# Reading an antibody interface on ICEBs1 excisionase

The target is ICEBs1 excisionase from Bacillota, and the sequence shown may be only one domain of it. Its site combines helical surfaces with two loops, offering both hydrophobic and charged side chains. No binding measurements enter this account: every structure and outcome is computed.

Target sequence: MNAKTDDVFVRSAELQEMLGVKRTKAFLIIKQLNKELADKGYITIRGRVPRKYFYERLGIVGAKA

Starting antibody Fv: VH: EVQLVESGGGLVKPGGSLKLSCAASGFTFSDHFMSWVRQTPEKRLEWVATISSSGSSTYYPDSVKGRFTISRDNAKNSLYLQMSSLRSEDTAMYYCARLDFDIKDMVLKFYWGQGTSVTVSS VL: EIVLTQSPALMAASPGEKVTITCSVSLSGSYGSLFWYQQKSETSPKPWIYGISKLASGVPVRFSGSGSGTSYSLTISSMEAEDAATYYCQQLHYTGWTFGGGTKLEIK

The two are predicted to dock like this:
């Protein structure tokens, strides 16, 4: 894990900047990603998604190790 | 159905100014971040500017910061790029781009217009 | 400072050949969603592959995208004449877009 504890999750504001979406859509995206994780048996936290899952699911590349 | 139509390109001398426009239709313009991207005669693709859906935030690479201003008028479904202090390296085809995150497919997509040509030459 | 390196810059392939185009991505901390574009002659670039591996609508299934870490690829399983084009990779973050230099693919 290359991120500090605060960097482990992506929240709405960061997601809005990364994807160019408004707040409402950012919450829907987080909700959908957390639903996918919950369906796989992971515990999720409302309003935030694990950064590693977010990067892998969306094909985000170039993040520093 | 989605259409982005750029206009306002032309020939301008170094040091000059030009304002590009992009007319948007087929989607709710005020819901989307918008960008300008350019392709140089050497076929290099370069990002120029991004503006948030409300227009409250703007973003630029260092190469154009301070010289270019992106703006939008959500009532007119229009995006603008005010260019000043133009240089020969600003010669390019300029494209208006709409960002769209597709939740169904969970991917970021975007759409380009057909472009408007800017030539900066003595 | 941030550069996506594509290789090769120019290549040719006969009909039916497998084609692989590579995009090298630095781990500089500048990140974004990985795209591939196809551009022909005097037209604007068309989205081709989203998010490493998701084909855009209408893209033939002979195309695929893959990769991890610093190395990503666009592959054509069997070259066809219509696939001759320039292909670009891109790392899309709306505040820091980075493009590759392109690979021109020609038909033999």
């Amino acid at each position: 894990m290359n991120a500090k504890t605060d960097d482990v999750f992506v929240r709405s504001a960061e997601l809005q900047e990364m994807l160019g979406v408004k707040r409402t859509k950012a919450f829907l995206i987080i909700k959908q990603l957390n639903k996918e994780l919950a369906d796989k048996g992971y515990i999720t936290i409302r309003g935030r998604v694990p950064r590693k899952y977010f990067y892998e699911r969306l094909g985000i590349v170039g993040a520093k190790a | 159905e989605v259409q982005l139509v750029e206009s306002g390109g032309g020939l301008v001398k170094p040091g000059g100014s030009l304002k590009l426009s992009c007319a948007a239709s087929g989607f709710t313009f005020s819901d989307h971040f918008m960008s300008w991207v350019r392709q140089t005669p050497e076929k290099r693709l370069e990002w120029v500017a991004t503006i948030s859906s409300s227009g409250s935030s703007t973003y630029y690479p260092d190469s154009v910061k301070g010289r270019f201003t992106i703006s939008r008028d959500n009532a007119k479904n229009s995006l603008y790029l005010q260019m000043s202090s133009l240089r020969s390296e600003d010669t390019a085809m300029y494209y208006c781009a709409r960002l769209d995150f597709d939740i169904k497919d969970m991917v970021l997509k975007f759409y380009w217009g057909q472009g408007t040509s800017v030539t900066v030459s003595s | 400072e941030i550069v996506l390196t594509q290789s090769p810059a120019l290549m040719a392939a006969s009909p039916g050949e497998k084609v692989t185009i590579t995009c090298s991505v630095s781990l500089s901390g500048s990140y974004g969603s990985l795209f591939w574009y196809q551009q022909k002659s005097e037209t604007s670039p068309k989205p081709w592959i989203y998010g490493i591996s998701k084909l855009a609508s209408g893209v033939p299934v002979r195309f695929s995208g893959s990769g991890s870490g610093t190395s990503y690829s666009l592959t054509i399983s069997s070259m066809e004449a219509e696939d001759a084009a320039t292909y670009y990779c891109q790392q899309l973050h709306y505040t820091g877009w980075t493009f590759g230099g392109g690979t021109k693919l020609e038909i033999k």

Binder residues are marked HC (heavy chain) or LC (light chain), and unmarked residues belong to the target. Numbering runs sequentially along each chain rather than following an antibody scheme. Each mutant is built on the incumbent, the best design so far, and compared with it.

## 1. HC D31S/D105L

Q: Suppose HC D31S/D105L were introduced. What would happen to predicted binding?

A: It would weaken, so the starting design stays. HC D31 in CDR-H1 forms a salt bridge with K22, which serine cannot reproduce, while HC D105 in CDR-H3 only grazes R57. The mutant has no reliable pose. Removing acids near basic target residues may hurt, but the two effects cannot be separated.

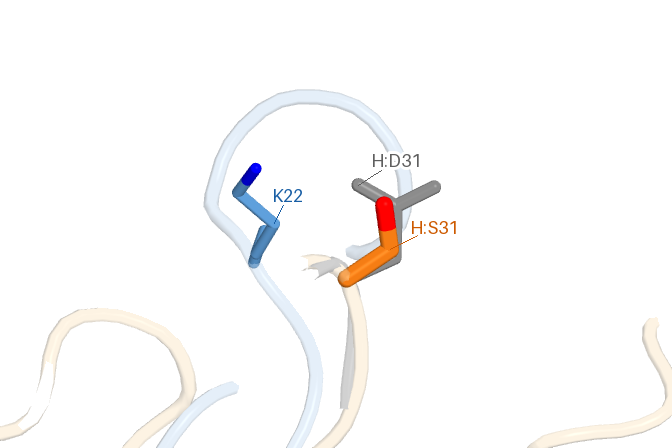
HC D31S beside K22, overlaid on the earlier pose, with the old side chain gray, the new one orange and the target blue. The close-ups each come from a single predicted structure, whose polar contacts are dashed; a bond that most other predictions lack is treated as absent in the text.

## 2. HC M106V/LC L27W

Q: Which direction does predicted binding move with HC M106V/LC L27W?

A: Sharply downward, and no dependable pose emerges. In the incumbent, HC M106 lies against Q32, L33, R57 and L58, and LC L27 in CDR-L1 meets G62. Valine may be too short for its patch, or tryptophan too bulky beside the loop.

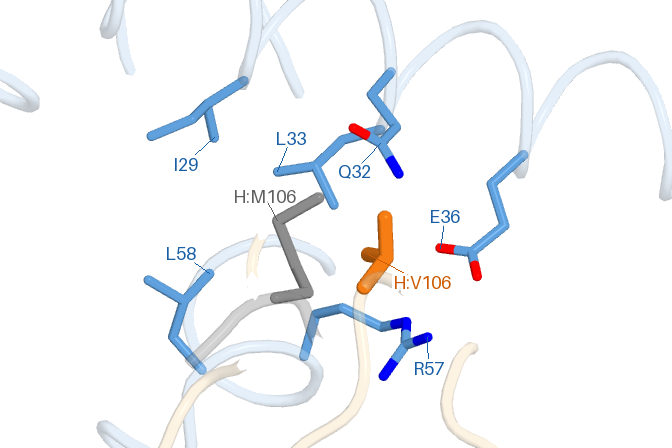
HC M106V with I29, Q32, L33, R57 and L58.

## 3. HC S54D/LC S33F

Q: If HC S54D/LC S33F were adopted, would it be worth keeping?

A: Yes, predicted binding improves, and this becomes the incumbent. LC S33 in CDR-L1 trades a hydrogen bond to the L58 backbone for phenylalanine packing against L19, L58 and I60, while LC Y31 leaves A63. HC position 54 in CDR-H2 makes no lasting contact before or after. Covering the hydrophobic patch is the likelier explanation, though neither substitution is tested alone.

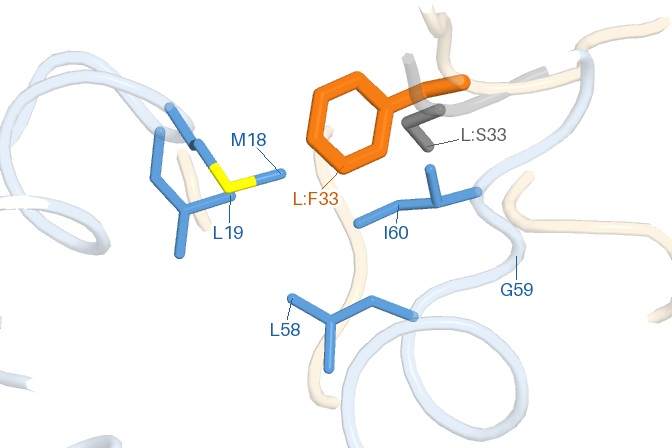
LC S33F with M18, L19, L58, G59 and I60.

## 4. HC S56G/L99A

Q: How would HC S56G/L99A change engagement with the target?

A: Predicted engagement stays about the same, and the pair is not kept. Neither position, in CDR-H2 and CDR-H3 respectively, holds a steady target contact before or after, which fits the flat result.

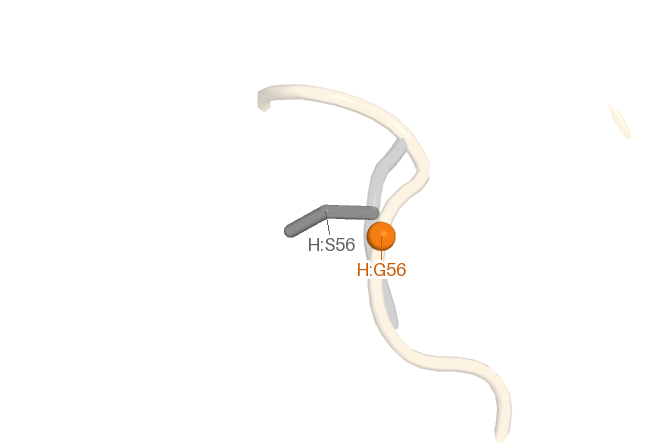
HC S56G, with the old binder overlaid on the new pose and no target residue near enough to draw.

## 5. HC K109S/LC G96L

Q: Is HC K109S/LC G96L something I'd regret ordering?

A: No, it is expected to improve binding, and both substitutions carry forward. Neither position, in CDR-H3 and CDR-L3, touches the target consistently, yet the pose shifts. HC F33 and HC F101 gain V21, and HC Y59 reaches E17. Meanwhile LC Y31 loses M18, and LC L34 gives up V61 and its backbone hydrogen bond with G59. The benefit seems indirect, perhaps through reshaped binder loops.

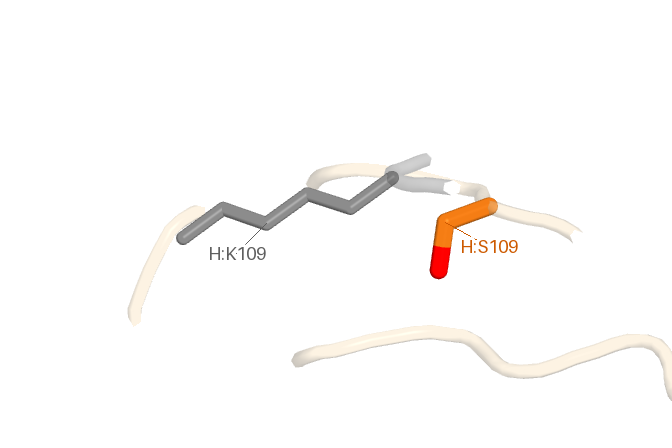
HC K109S, with no target residue close enough to show.

## 6. HC F33L/L108T

Q: Following HC F33L/L108T, how does the binder compare with the incumbent?

A: It is predicted to bind far worse and is dropped. HC F33 in CDR-H1 covers G20 and V21, whereas leucine keeps only G20. HC L108 in CDR-H3 rests on L19, which threonine hardly reaches. HC Y59 also loses E17 and LC Y94 loses E14. A salt bridge gained between HC D100 and K25 apparently cannot offset the thinner packing.

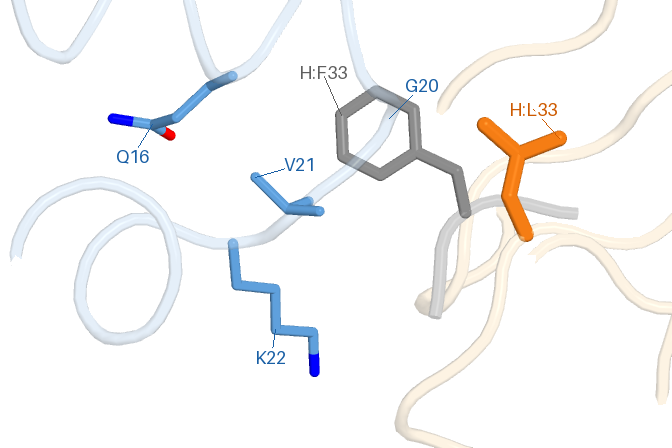
HC F33L with Q16, G20, V21 and K22.

## 7. HC L99A

Q: Suppose HC L99A were introduced alone. What would happen to binding?

A: It would likely improve, making this the incumbent. The leucine only skims G20, and alanine only skims L19 and G20. Around it, however, HC F33 gains E17 and a backbone hydrogen bond with G20, and HC S53 meets K22, although HC F101 loses V21. The smaller side chain plausibly lets CDR-H1 settle closer. The same substitution brought no gain in mutant 4, where it had a partner and preceded the pose shift, so context appears to matter.

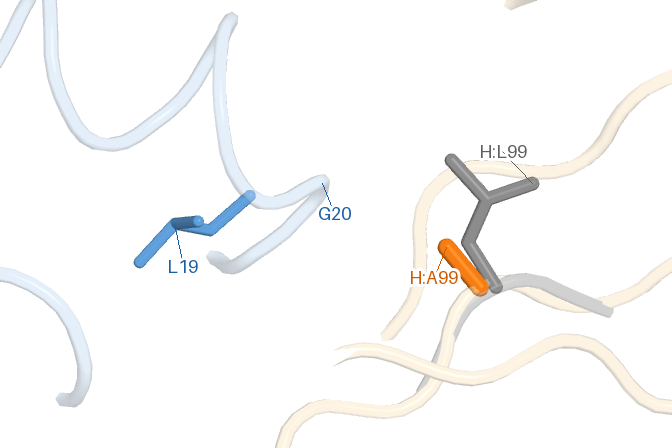
HC L99A beside L19 and G20.

## 8. HC F33L/LC F33D

Q: Which way does predicted binding go with HC F33L/LC F33D?

A: Steeply down, with no trustworthy pose, so the incumbent stands. The HC ring spans Q16, E17, G20 and V21, and the LC ring covers L19, L58 and I60. Leucine offers less surface, and aspartate would bring a charge to a greasy patch. Either could be responsible.

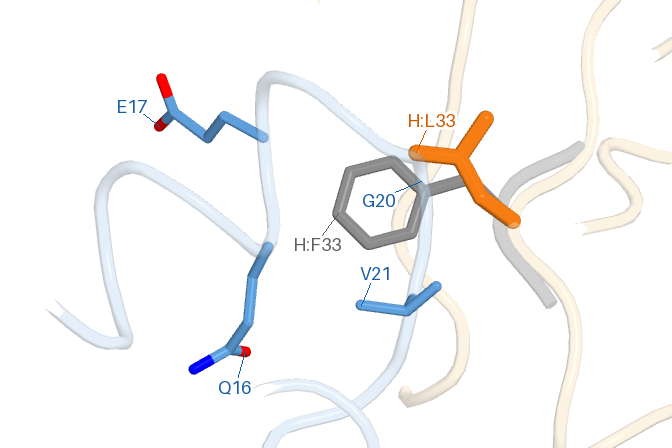
HC F33L, overlaid on the earlier pose, with Q16, E17, G20 and V21.

## 9. HC L108Y/LC Y94L

Q: Would HC L108Y/LC Y94L be worth keeping?

A: No, predicted binding declines greatly and the pose becomes uncertain. Tyrosine may crowd the spot where HC L108 meets L19. LC Y94 in CDR-L3 lies against E14 and M18 and hydrogen-bonds to E14, a bond that a leucine side chain cannot make.

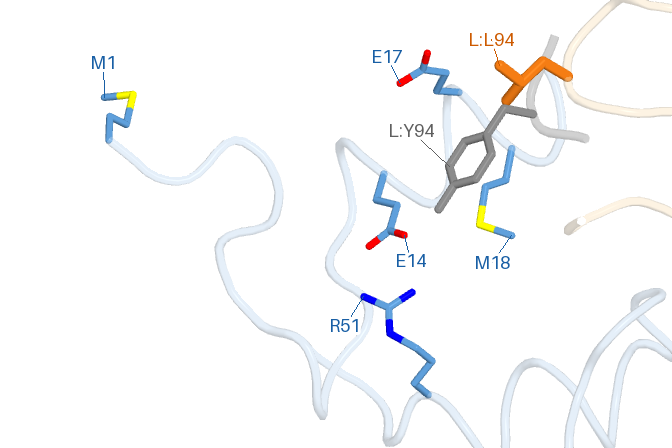
LC Y94L with E14, E17, M18 and R51.

## 10. HC F101W/LC Y94H

Q: What would HC F101W/LC Y94H do to engagement?

A: Modelled engagement weakens greatly, leaving no convincing pose, and the pair is discarded. HC F101 in CDR-H3 nestles among L19, I29 and L58, with a backbone hydrogen bond to K25. Tryptophan may overfill that space, while the shorter histidine at LC position 94 may fall short of E14.

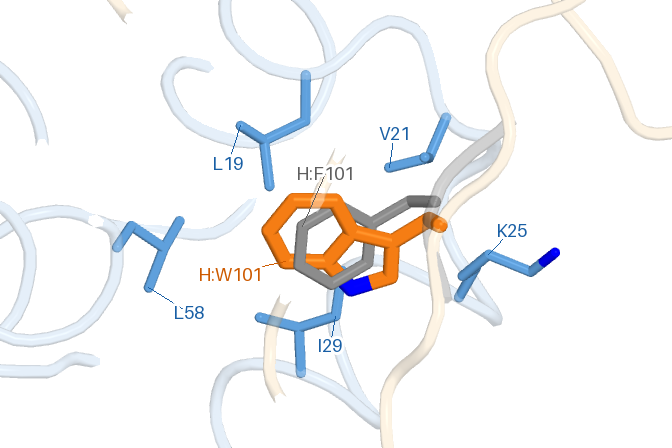
HC F101W with L19, V21, K25, I29 and L58.

## 11. HC F101Y

Q: Would I regret ordering HC F101Y?

A: Probably, as predicted binding gets worse, so phenylalanine stays. Tyrosine keeps L19, I29 and the backbone bond to K25, but exchanges L58 for V21, and HC M106 loses I29. Only a hydroxyl has been added, which suggests that this hydrophobic pocket has little room for extra bulk or polarity.

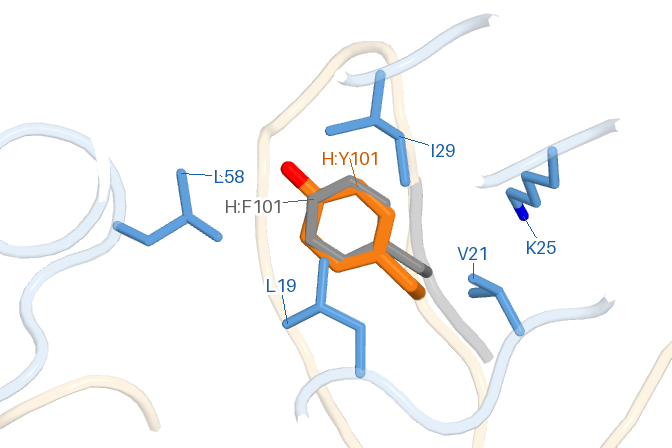
HC F101Y with L19, V21, K25, I29 and L58.

## 12. HC A99N/LC Y94G

Q: How does the HC A99N/LC Y94G mutant compare with the incumbent?

A: Its computed binding is worse, and it is set aside. Unlike the lightly touching alanine, asparagine hydrogen-bonds to the L19 backbone and presses on G20. Glycine gives up the tyrosine's hold on E14 and only brushes E17 and M18. LC T95 picks up E17, while HC S53 loses K22. A new hydrogen bond does not guarantee a better interface overall.

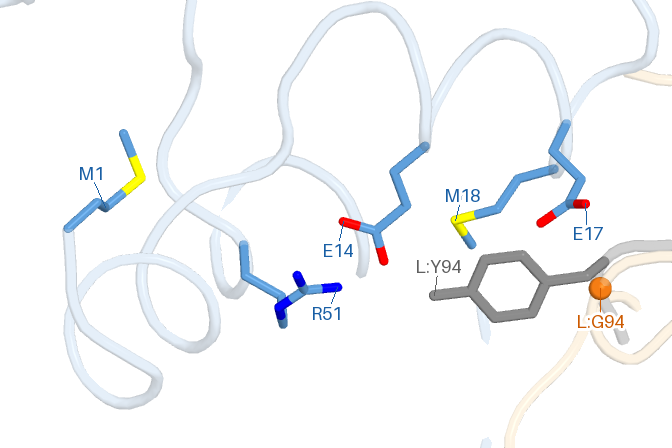
LC Y94G with E14, E17, M18 and R51.

## 13. HC F33I/LC Y31Q

Q: Suppose HC F33I/LC Y31Q were introduced. What would binding do?

A: It would probably weaken a great deal, so the incumbent remains. Of the phenylalanine's partners, isoleucine retains only G20. LC Y31 in CDR-L1 spreads over Y55, I60, V61 and G62, whereas glutamine keeps just Y55, adding a hydrogen bond to it. HC D31 and HC S53 stop packing against K22, and HC Y59 loses its bond to E17. Scattered gains, including a backbone bond from HC S30 to K22, seem a poor exchange for the broad rings.

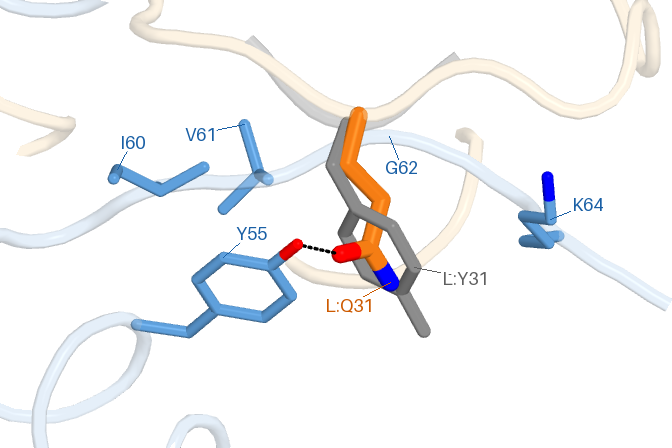
LC Y31Q with Y55, I60, V61, G62 and K64.

## 14. HC D31E

Q: Which direction does predicted binding move with HC D31E?

A: It stays about level, and aspartate is retained. Glutamate still lies against K22 but no longer forms the salt bridge. That particular bridge therefore looks dispensable, at least while the negative charge remains.

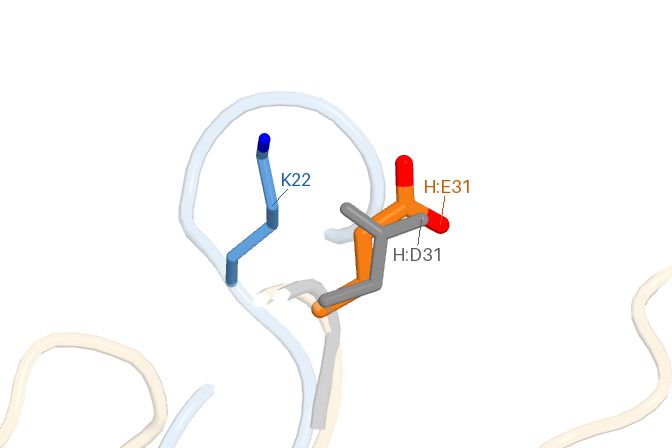
HC D31E beside K22.

## 15. HC F101I/LC Y94R

Q: If HC F101I/LC Y94R were adopted, would it earn its place?

A: No, predicted binding falls a long way. Isoleucine holds L19 and the backbone bond to K25 but loses I29 and L58. Arginine forms salt bridges with E14 and E17, yet leaves M18 and sits near the like-charged R51. HC D100 and HC I103 also gain contacts with K25. An underfilled pocket, charge repulsion or both may outweigh these additions.

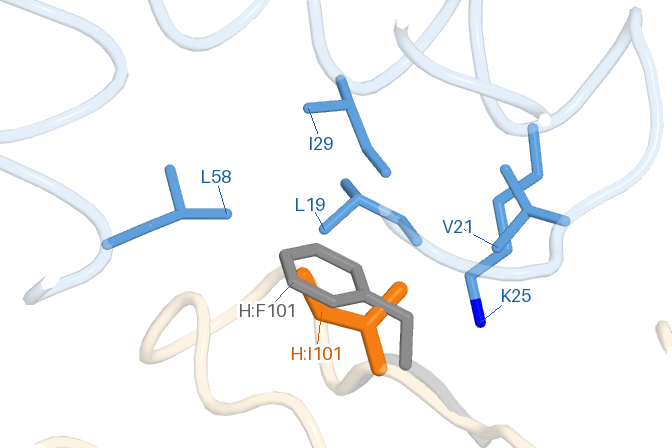
HC F101I with L19, V21, K25, I29 and L58.

## 16. HC F33Q/LC G29Y

Q: How would HC F33Q/LC G29Y alter engagement?

A: It is predicted to weaken severely, with no credible pose, and neither substitution is kept. Flexible, polar glutamine replaces the ring lying over G20 and V21. LC G29 only grazes A63, but tyrosine there could crowd the target or strain CDR-L1.

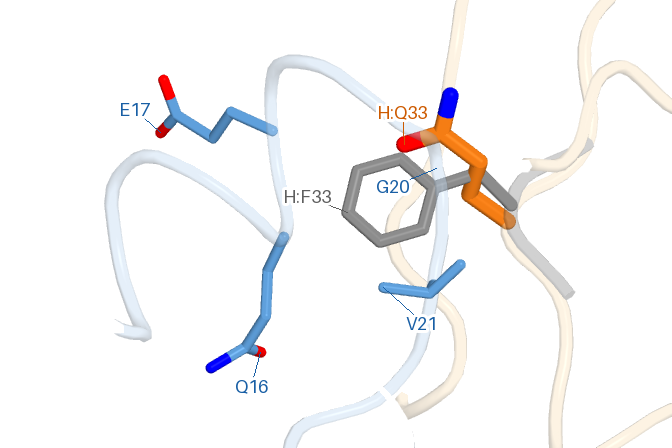
HC F33Q, overlaid on the earlier pose, with Q16, E17, G20 and V21.

## 17. HC D31H/L108P

Q: Is HC D31H/L108P an order I'd regret?

A: Very likely, since predicted binding is far worse and no reliable pose forms. The incumbent stays. Histidine removes the negative charge beside K22, while proline replaces the leucine on L19 and may distort the CDR-H3 backbone.

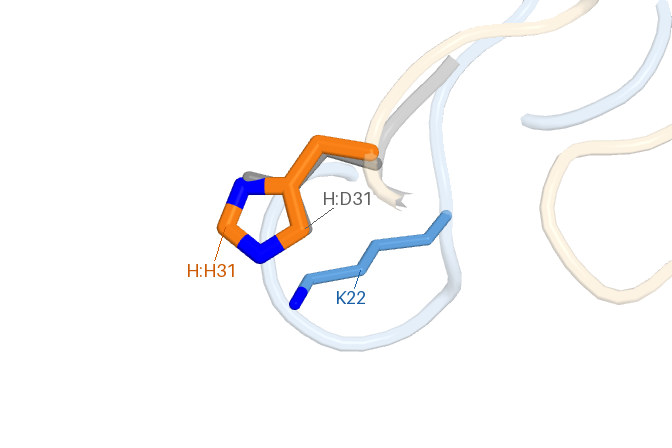
HC D31H, overlaid on the earlier pose, beside K22.

## 18. HC I103M/M106W

Q: Following HC I103M/M106W, how does the binder compare with the incumbent?

A: It is expected to bind comparably, so the incumbent is unchanged. Methionine at HC position 103 keeps L28 and I29 and adds K25. Tryptophan at HC position 106 touches the same I29, Q32, L33, R57 and L58 as before. This helical surface seems to accept larger hydrophobic side chains without rewarding them.

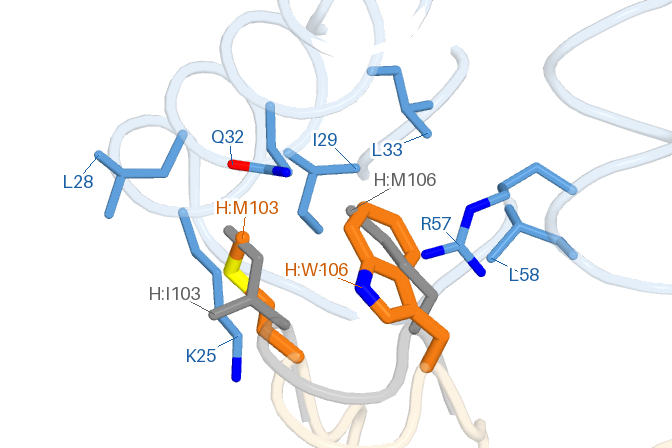
HC I103M/M106W with K25, L28, I29, Q32, L33, R57 and L58.

## The resulting design

The best design is mutant 7, carrying HC S54D/L99A/K109S and LC S33F/G96L. It is predicted to bind far better than the start, with a confidently modelled interface.

Final sequence: VH: EVQLVESGGGLVKPGGSLKLSCAASGFTFSDHFMSWVRQTPEKRLEWVATISSDGSSTYYPDSVKGRFTISRDNAKNSLYLQMSSLRSEDTAMYYCARADFDIKDMVLSFYWGQGTSVTVSS VL: EIVLTQSPALMAASPGEKVTITCSVSLSGSYGFLFWYQQKSETSPKPWIYGISKLASGVPVRFSGSGSGTSYSLTISSMEAEDAATYYCQQLHYTLWTFGGGTKLEIK

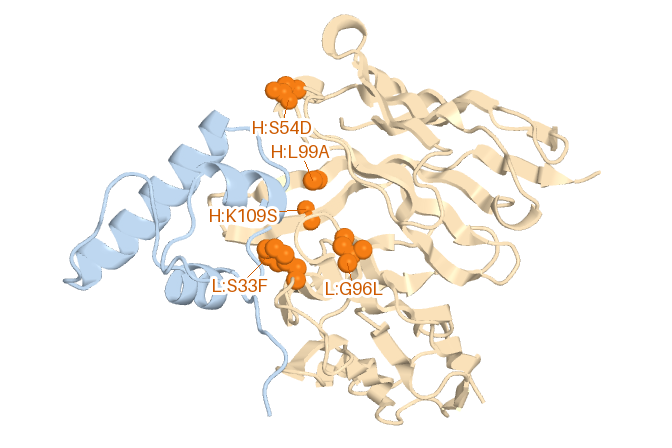
The whole final complex, with the target pale blue, the binder pale orange and the side chains that differ from the start as orange spheres.

## What this target wants

The predictions favor hydrophobic coverage centered on L19, I29, L58 and I60. Phenylalanine suits HC position 101, where even tyrosine is worse, and LC position 33. Leucine at HC position 108 adds to the packing on L19, while HC positions 103 and 106 appear to accept a choice of sizeable nonpolar residues.

Around that core, the models favor HC F33 over the G20 loop, LC Y31 along Y55 and I60 to G62, and LC Y94 against E14 and M18. Every mutant replacing one of these rings fares worse, though always with a second substitution, so individual contributions remain uncertain. An acid at HC position 31 suits K22, and alanine at HC position 99 appears to give its neighbors room. Positions without direct contact can matter too, as HC K109S/LC G96L suggests.

The predictions argue against shrinking those aromatics, putting polar groups into the hydrophobic core, or giving up broad packing for an extra hydrogen bond or salt bridge.